The target is a PadR N-terminal domain-containing transcription regulator from the Cyanobacteriota/Melainabacteria group. Its binding site spans several helices, the neighbouring loops and a short stretch of strand.

Target sequence: MTELLILAILLNGEYTIYKIKQKIENNFSVFLSASFGSIHPAMKKLEKNGYISAKRKMSSGGQKSSTYSITIEGKEHFKKLMTSEINESPTYSNQLINIKMMLLDLLDENLRKNTINLIKKYYEIHLLTARELLETLKASSAKEKERNFFQITHLKNYTDNISRELNRIQGLS

The starting binder is a 115-residue nanobody: QVQLQESGGGLVQPGGSLRLSCAASGSIFFIRRMGWYRQPPGKQREWVATITILGTAKYADSVKGRFAISRDNAKNTVYLQMNDLKPEDTAVYYCNAERRRGESWGQGTQVTVSS

The two are predicted to dock like this:
């Protein structure tokens, strides 16, 4: 997820690690929190693999700084990450979907359609899973349904929201 | 908001070459496409070439094989290499940046192809 965001930011310029963190915070803080503890290892991995390159510079105060740029290989890796299947934990997958949705504007038409279809597949499977749980709870005794009132109400709203989101996504392709 | 600055226009003889540049500045995150349009004298503005942030280029039929669009992501700059120029290529060339909601235009640069 962090590698994907770094590559996306570097498609629009060359930046220091501090600027990259700032841009992640300014554009994606609703969906995730950025830290140097996650950004720094991701930057090292991307550089080692040749997806980004650094120009190192010493400031007048003796501090080292680097500006980073995306490479041709980095652009291809960005496309690969955007079109990867979504098969993670529900928490991570939901964050990843939100990030991919925010980045759809960067994709050419065919890649965007592919990414949308993968997101649709995830929501279709997720909706079926949630509906099965809801039907199990609704098949309970009246006394058990009373105990589970908030579970049933929440799952009902949750499945309705997934259904609405899926309909919106279907209208995008 | 995005500001676009064109450069590289001028006067050239038929068969000559020019390279136009367009630098984007301001709030440039998520620019989907950049490209070039032109307005010949007394005619409507027409599309010339576009390039996506990922490097996919498309061209109008009238310029295919003669013009090449390219993008420097680090500099947020788009270039139009125009080769084998013809009098029909005479126009004001405008840079365009397409965003999710709306688009930005440069002020234009004059290209004149004449003997």
């Amino acid at each position: 997820m962090t590698e994907l965001l770094i590559l996306a930011i570097l498609l629009n310029g060359e930046y220091t690690i501090y600027k990259i963190k700032q841009k992640i915070e300014n554009n994606f803080s609703v969906f995730l929190s950025a830290s140097f503890g996650s950004i720094h290892p991701a930057m090292k991995k991307l550089e080692k693999n040749g997806y980004i390159s650094a120009k190192r510079k010493m400031s007048s105060g003796g501090q080292k700084s680097s500006t980073y740029s995306i490479t041709i290989e980095g652009k291809e890796h960005f496309k690969k990450l955007m079109t990867s299947e979504i098969n993670e934990s529900p928490t991570y997958s939901n964050q990843l979907i939100n990030i991919k949705m925010m980045l759809l504007d960067l994709l050419d038409e065919n890649l965007r359609k592919n990414t949308i279809n993968l997101i649709k597949k995830y929501y279709e499977i997720h909706l079926l899973t949630a509906r099965e749980l809801l039907e199990t709870l609704k098949a309970s005794s009246a006394k058990e349904k009373e105990r589970n009132f908030f579970q049933i109400t929440h799952l009902k709203n949750y499945t309705d929201n997934i259904s609405r989101e899926l309909n919106r996504i279907q209208g995008l392709s | 908001q995005v500001q676009l600055q064109e450069s590289g226009g001028g006067l050239v003889q038929p068969g000559g070459s020019l390279r136009l540049s367009c630098a984007a500045s301001g709030s440039i995150f998520f620019i989907r496409r950049m490209g070039w349009y032109r307005q010949p004298p007394g005619k409507q503005r027409e599309w010339v070439a576009t390039i996506t942030i990922l490097g996919t280029a498309k061209y109008a039929d009238s310029v295919k094989g003669r013009f090449a669009i390219s993008r420097d992501n680090a500099k947020n700059t788009v270039y139009l290499q125009m080769n084998d120029l013809k009098p029909e290529d005479t126009a004001v060339y405008y840079c365009n940046a397409e965003r999710r909601r709306g688009e930005s235009w440069g002020q234009g640069t004059q290209v004149t192809v004449s003997s």

Numbering runs sequentially along each chain, without an antibody scheme. The site mixes nonpolar target residues, such as I9, L11, F28 and L106, with polar and charged ones, such as N12, K75, D105 and D108. All structures and binding changes here are predicted by computer rather than measured. Each candidate is made from the current lead, initially the starting nanobody, and compared with it.

## Candidate 1: I53Y

After the I53Y mutation, does predicted binding go down? Yes, it drops sharply. In the current lead, I53 of CDR2 rests against target L11 and L106, a natural match of aliphatic side chains. The variant has no reliable pose, but tyrosine may be too bulky or polar for this spot. I53 stays.

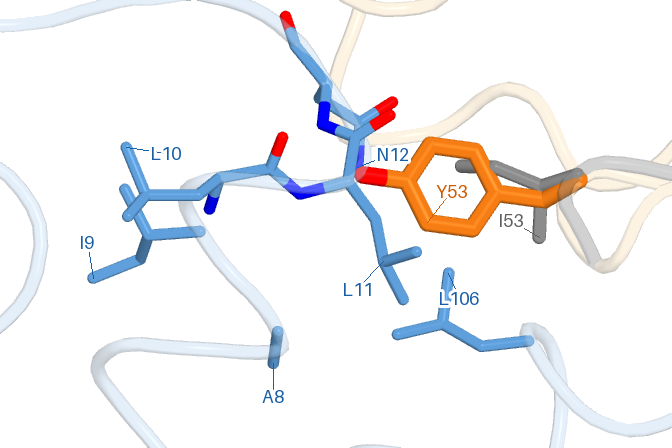
I53Y laid onto the earlier design's pose, with the old side chain gray, the new one orange and target residues, including L11 and L106, blue. The close-ups each come from a single predicted structure, whose polar contacts are dashed; the text counts only contacts that most of the models share.

## Candidate 2: F29Y and R100N

Would the nanobody bind better or worse after F29Y and R100N? Far worse, the model predicts. F29 in CDR1 lies against target I9, N12, N27 and F28, while R100 in CDR3 meets target D105. The variant cannot be placed with confidence, and this pairing cannot tell us which mutation is responsible. Neither is kept.

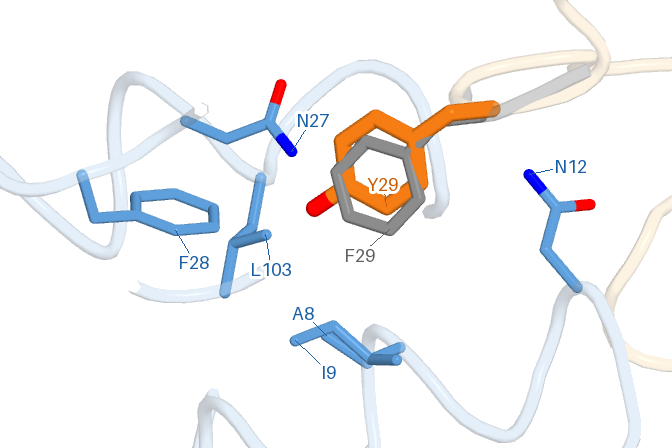
F29Y beside target I9, N12, N27 and F28.

## Candidate 3: I31M and T52S

Does the variant with I31M and T52S bind more tightly than the current lead? No, its computed binding is much weaker. I31 in CDR1 has no steady target contact, whereas T52 in CDR2 touches and hydrogen-bonds to target D108. Serine keeps the hydroxyl but loses a methyl group that may help position it. With the pose uncertain, either mutation could be at fault, and both are dropped.

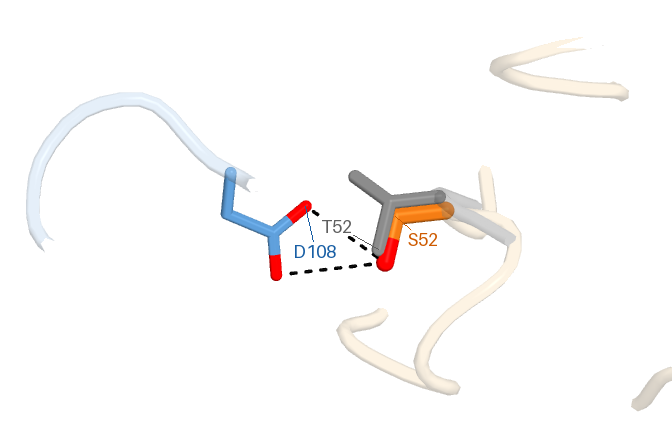
T52S beside target D108.

## Candidate 4: F30R

Does F30R lower predicted binding? Yes, by a wide margin. F30 in CDR1 only grazes target N12, M102 and L106, and the variant has no dependable pose, so contacts hardly explain a loss this large. A charged side chain may suit these partly nonpolar surroundings poorly. F30 remains.

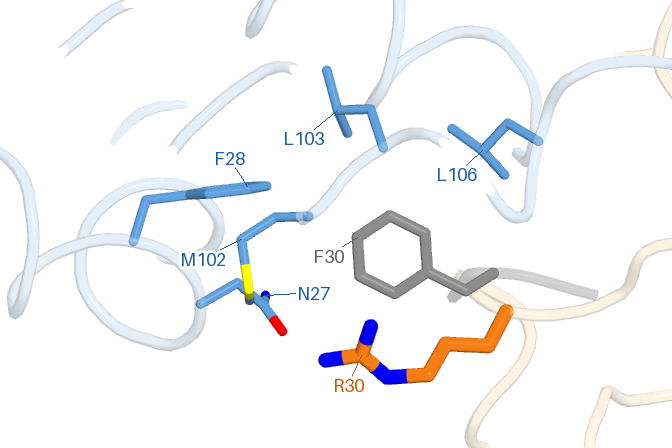
F30R near target F28, M102, L103 and L106.

## Candidate 5: R32N

Is binding expected to be better or worse with R32N? Much worse. R32 in CDR1 leans on target D105, although it also sits near the like charge of target R112. Asparagine removes both the possible attraction and the possible repulsion. Without a trustworthy pose the cause stays open, and the current lead stands.

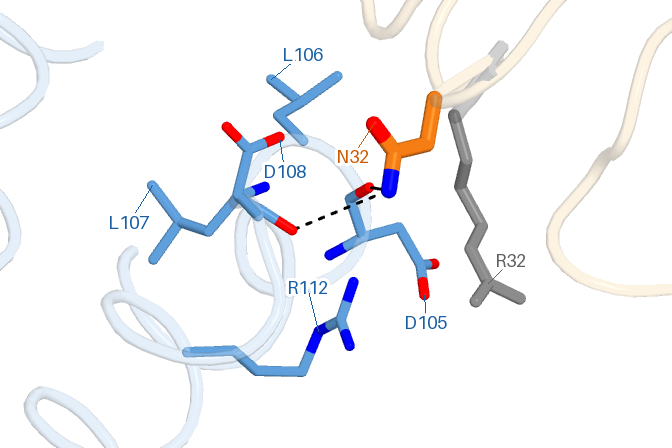
R32N near target D105, L106 and R112.

## Candidate 6: I31Q

Does the I31Q variant hold the target more tightly? No, modelled binding is far weaker. I31 makes no lasting target contact and the variant's placement is uncertain, so the interface offers no explanation. Isoleucine may help shape CDR1, and it is retained.

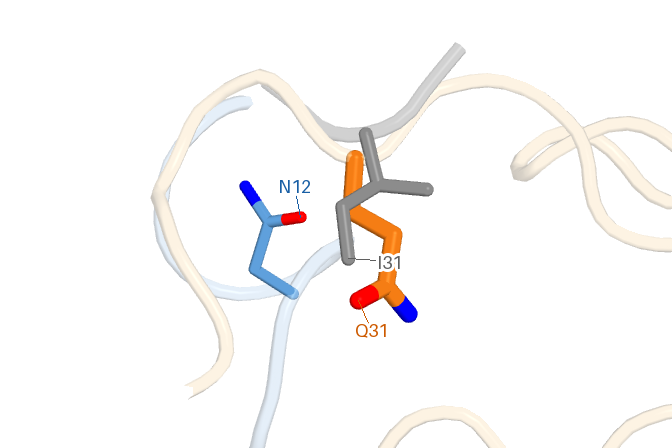
I31Q near target N12.

## Candidate 7: T52N

After T52N, does computed binding fall? Yes, steeply. Asparagine can form hydrogen bonds, but no convincing pose shows it inheriting the bond from T52 to target D108. Threonine's short, branched shape may matter as much as its polarity, so T52 stays.

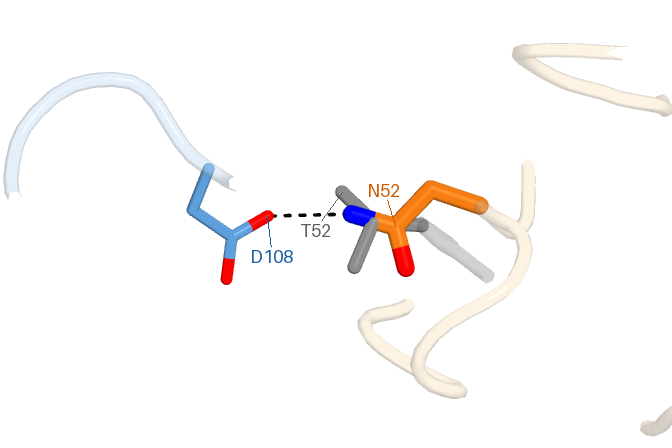
T52N beside target D108.

## Candidate 8: R100G

Would the nanobody bind better or worse after R100G? Better, according to the prediction. Where arginine presses against target D105, glycine only brushes it, and binder R32 gains contact with target L106. Removing a long CDR3 side chain plausibly lets CDR1 settle closer, even at the cost of a complementary charge. This candidate becomes the current lead.

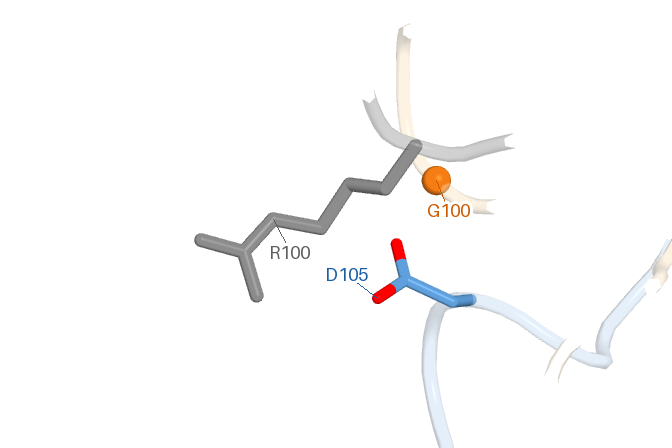
R100G beside target D105.

## Candidate 9: F29Y

Does F29Y alone give tighter binding than the current lead? No, predicted binding is much weaker. F29 contacts target I9, N27 and F28, and its backbone hydrogen-bonds to target N12. The variant's pose is unresolved, but there may be no room for the added hydroxyl. This mutation could account for candidate 2's loss, leaving the effect of R100N unknown. It is discarded.

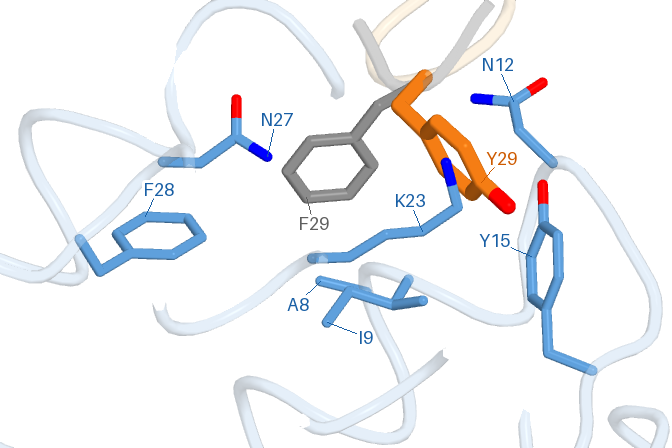
F29Y laid onto the earlier design's pose, near target I9, N12, N27 and F28.

## Candidate 10: G100H

Does modelled binding go down after G100H? Yes, a long way. G100 just skims target D105, and histidine yields no reliable arrangement. Together with the arginine result, this suggests that bulk is unwelcome here or that CDR3 benefits from glycine's flexibility. G100 is kept.

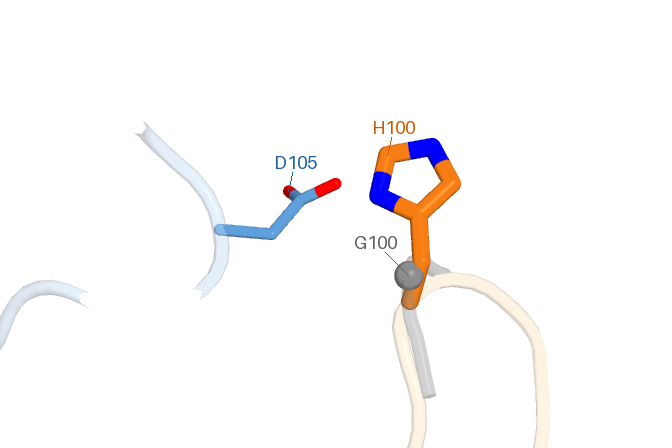
G100H beside target D105.

## Candidate 11: F29Q and R32W

Would the nanobody fare better or worse with F29Q and R32W? Far worse in predicted binding. Glutamine replaces the nonpolar ring lying against target I9 and F28, while tryptophan brings a broad ring to where R32 meets target D105 and L106. Either could disrupt the fit, and no firm pose emerges. Both are set aside.

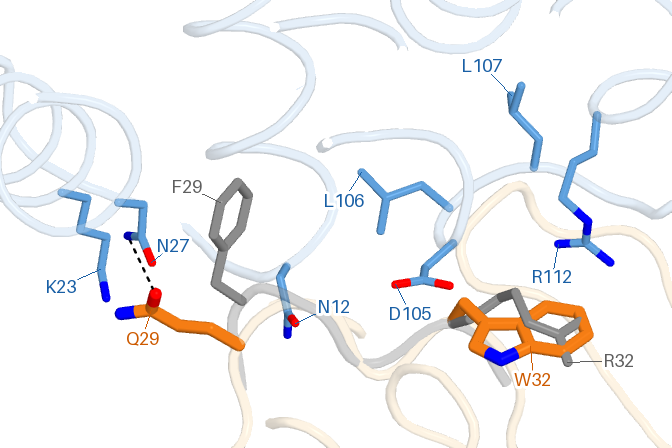
R32W and F29Q with target N12, N27, D105 and L106.

## Candidate 12: F29L

Does the F29L variant bind more tightly than the current lead? Yes, it is predicted to. Leucine keeps the contacts with target I9 and N27 and the backbone hydrogen bond to target N12, while giving up target F28. Contacts alone do not explain the gain, but a smaller nonpolar side chain may fit more comfortably. F29L joins R100G in the current lead.

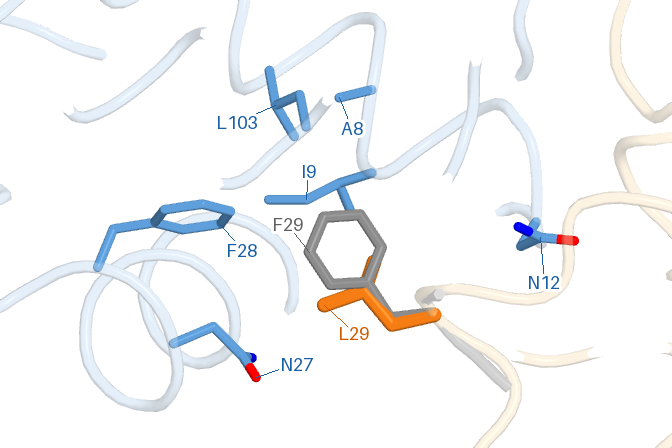
F29L among target I9, N12, N27 and F28.

## Candidate 13: G55D

After G55D, does predicted binding decline? No, it stays about level. G55 in CDR2 has no steady partner, whereas aspartate rests against target K75 and forms a salt bridge with it. Meanwhile, binder I28 loses its backbone hydrogen bond to target N12. That loss, or the cost of stripping water from the charges, may offset the bridge. G55D is not carried forward.

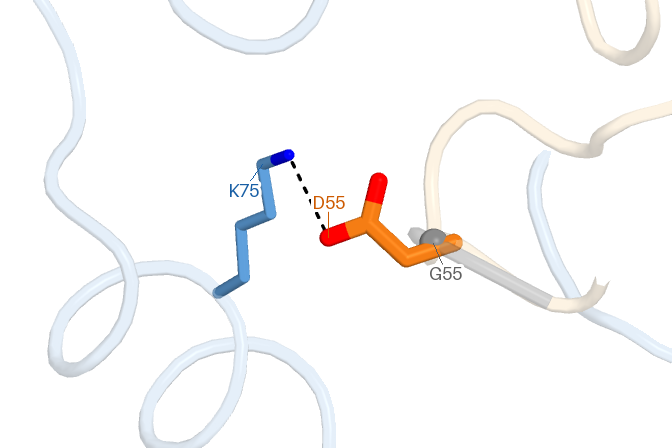
G55D beside target K75.

## Candidate 14: R32S and I53V

Would the nanobody bind better or worse with R32S and I53V together? Better, the model indicates. Serine only lightly touches target D105 and L106, and it removes a positive charge near target R112, though binder R33 now approaches that residue. Valine keeps target L11 but releases L106. Binder F30 gains contact with target N27, while binder I28 and L29 lose backbone hydrogen bonds to target N12.

The smaller side chains may let the loops reseat, but neither mutation can be credited alone, and R32N warns that removing this charge is not always enough. Both enter the current lead.

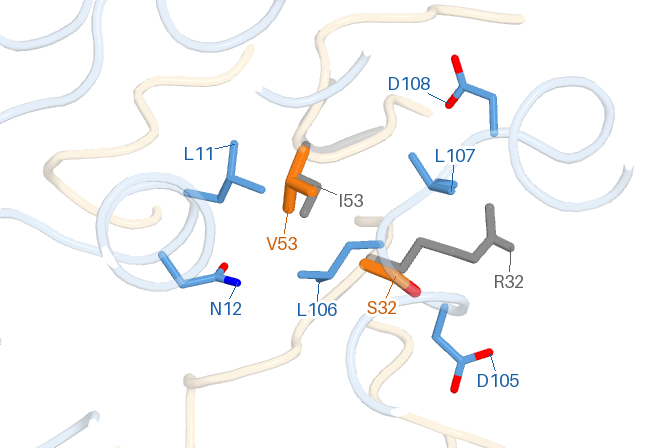
I53V and R32S with target L11, D105 and L106.

## Candidate 15: F30N

Does the F30N variant grip the target more tightly? No, computed binding is weaker. F30 now nestles against target N27, F28 and L103, whereas asparagine merely grazes target N12 and L106. Binder I28 and L29 regain their backbone bonds to target N12, but binder T52 loses its hydrogen bond to target D108. As with F30R, the likely lesson is that this position prefers a nonpolar surface. F30 stays.

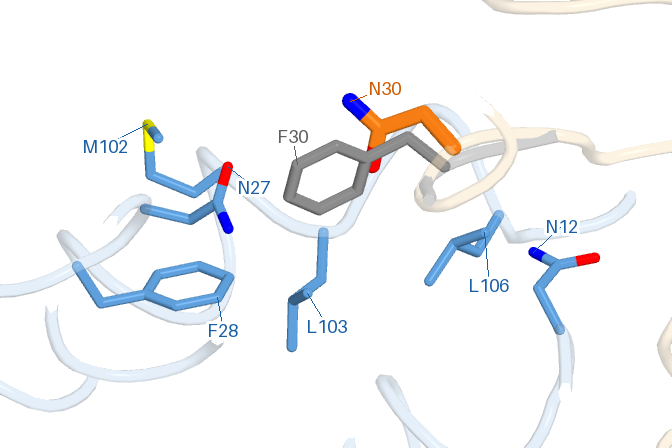
F30N near target N12, N27, F28, L103 and L106.

## Candidate 16: R33T

Does R33T reduce predicted binding? No, it is essentially unchanged. R33 in CDR1 hydrogen-bonds to the backbone of target D105 but lies near the positive target R112. Threonine makes no steady contact, so it may shed a benefit and a penalty together.

Elsewhere, binder I28 and L29 recover backbone bonds to target N12, and binder V53 reaches target L106. In exchange, binder F30 leaves target N27, and binder R71 loses its bond to the backbone of target L11. These shifts appear to balance, and R33T is not adopted.

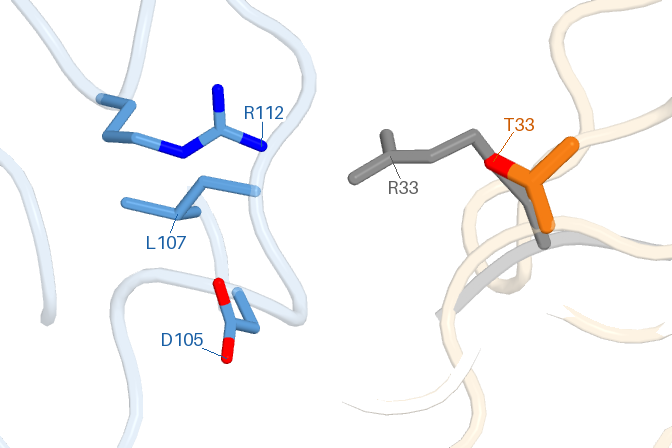
R33T near target D105, L107 and R112.

## The resulting design

The best design is candidate 14, which carries F29L, R32S, I53V and R100G. It is predicted to bind far better than the starting nanobody, and its interface is modelled with confidence.

Final sequence: QVQLQESGGGLVQPGGSLRLSCAASGSILFISRMGWYRQPPGKQREWVATITVLGTAKYADSVKGRFAISRDNAKNTVYLQMNDLKPEDTAVYYCNAERGRGESWGQGTQVTVSS

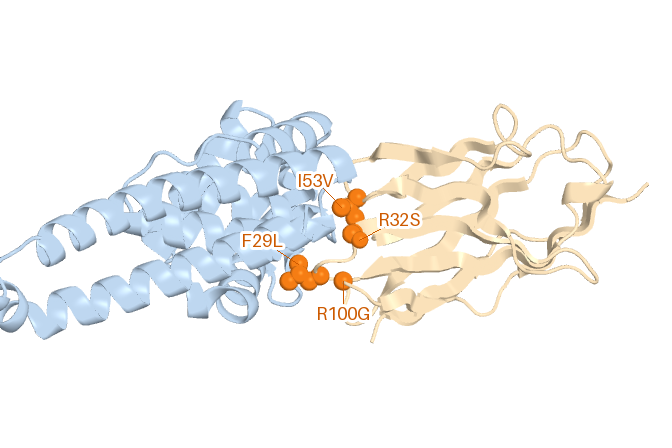
The whole final complex, with the target pale blue, the binder pale orange and side chains that differ from the start as orange spheres.

## What this target wants

The predictions favor nonpolar side chains of the appropriate size in CDR1 and CDR2. Binder L29 covers target I9 and N27, and binder F30 meets target N27, F28 and L103. Binder V53 and L54 share target L11, with L54 also reaching target F78, K79 and L107.

Hydrogen bonds surround this packing. The hydroxyl-bearing T52 and T56 of the binder engage target D108, while framework R71, N73, A74 and N76 bond along the target stretch from L11 to E14, largely to its backbone. The roles of binder L54, T56 and the framework rest on the modelled structure alone, since no candidate changes them.

On the binder, the predictions also favor glycine at 100, serine at 32 paired with valine at 53, and isoleucine at 31, whose backbone ends up bonded to target N12. They disfavor tyrosine at 29 or 53, arginine or asparagine at 30, glutamine at 31, asparagine at 32 or 52, and histidine at 100. An added salt bridge to target K75 brings no clear advantage. The predicted gains here come from trimming selected side chains while preserving the main nonpolar contacts.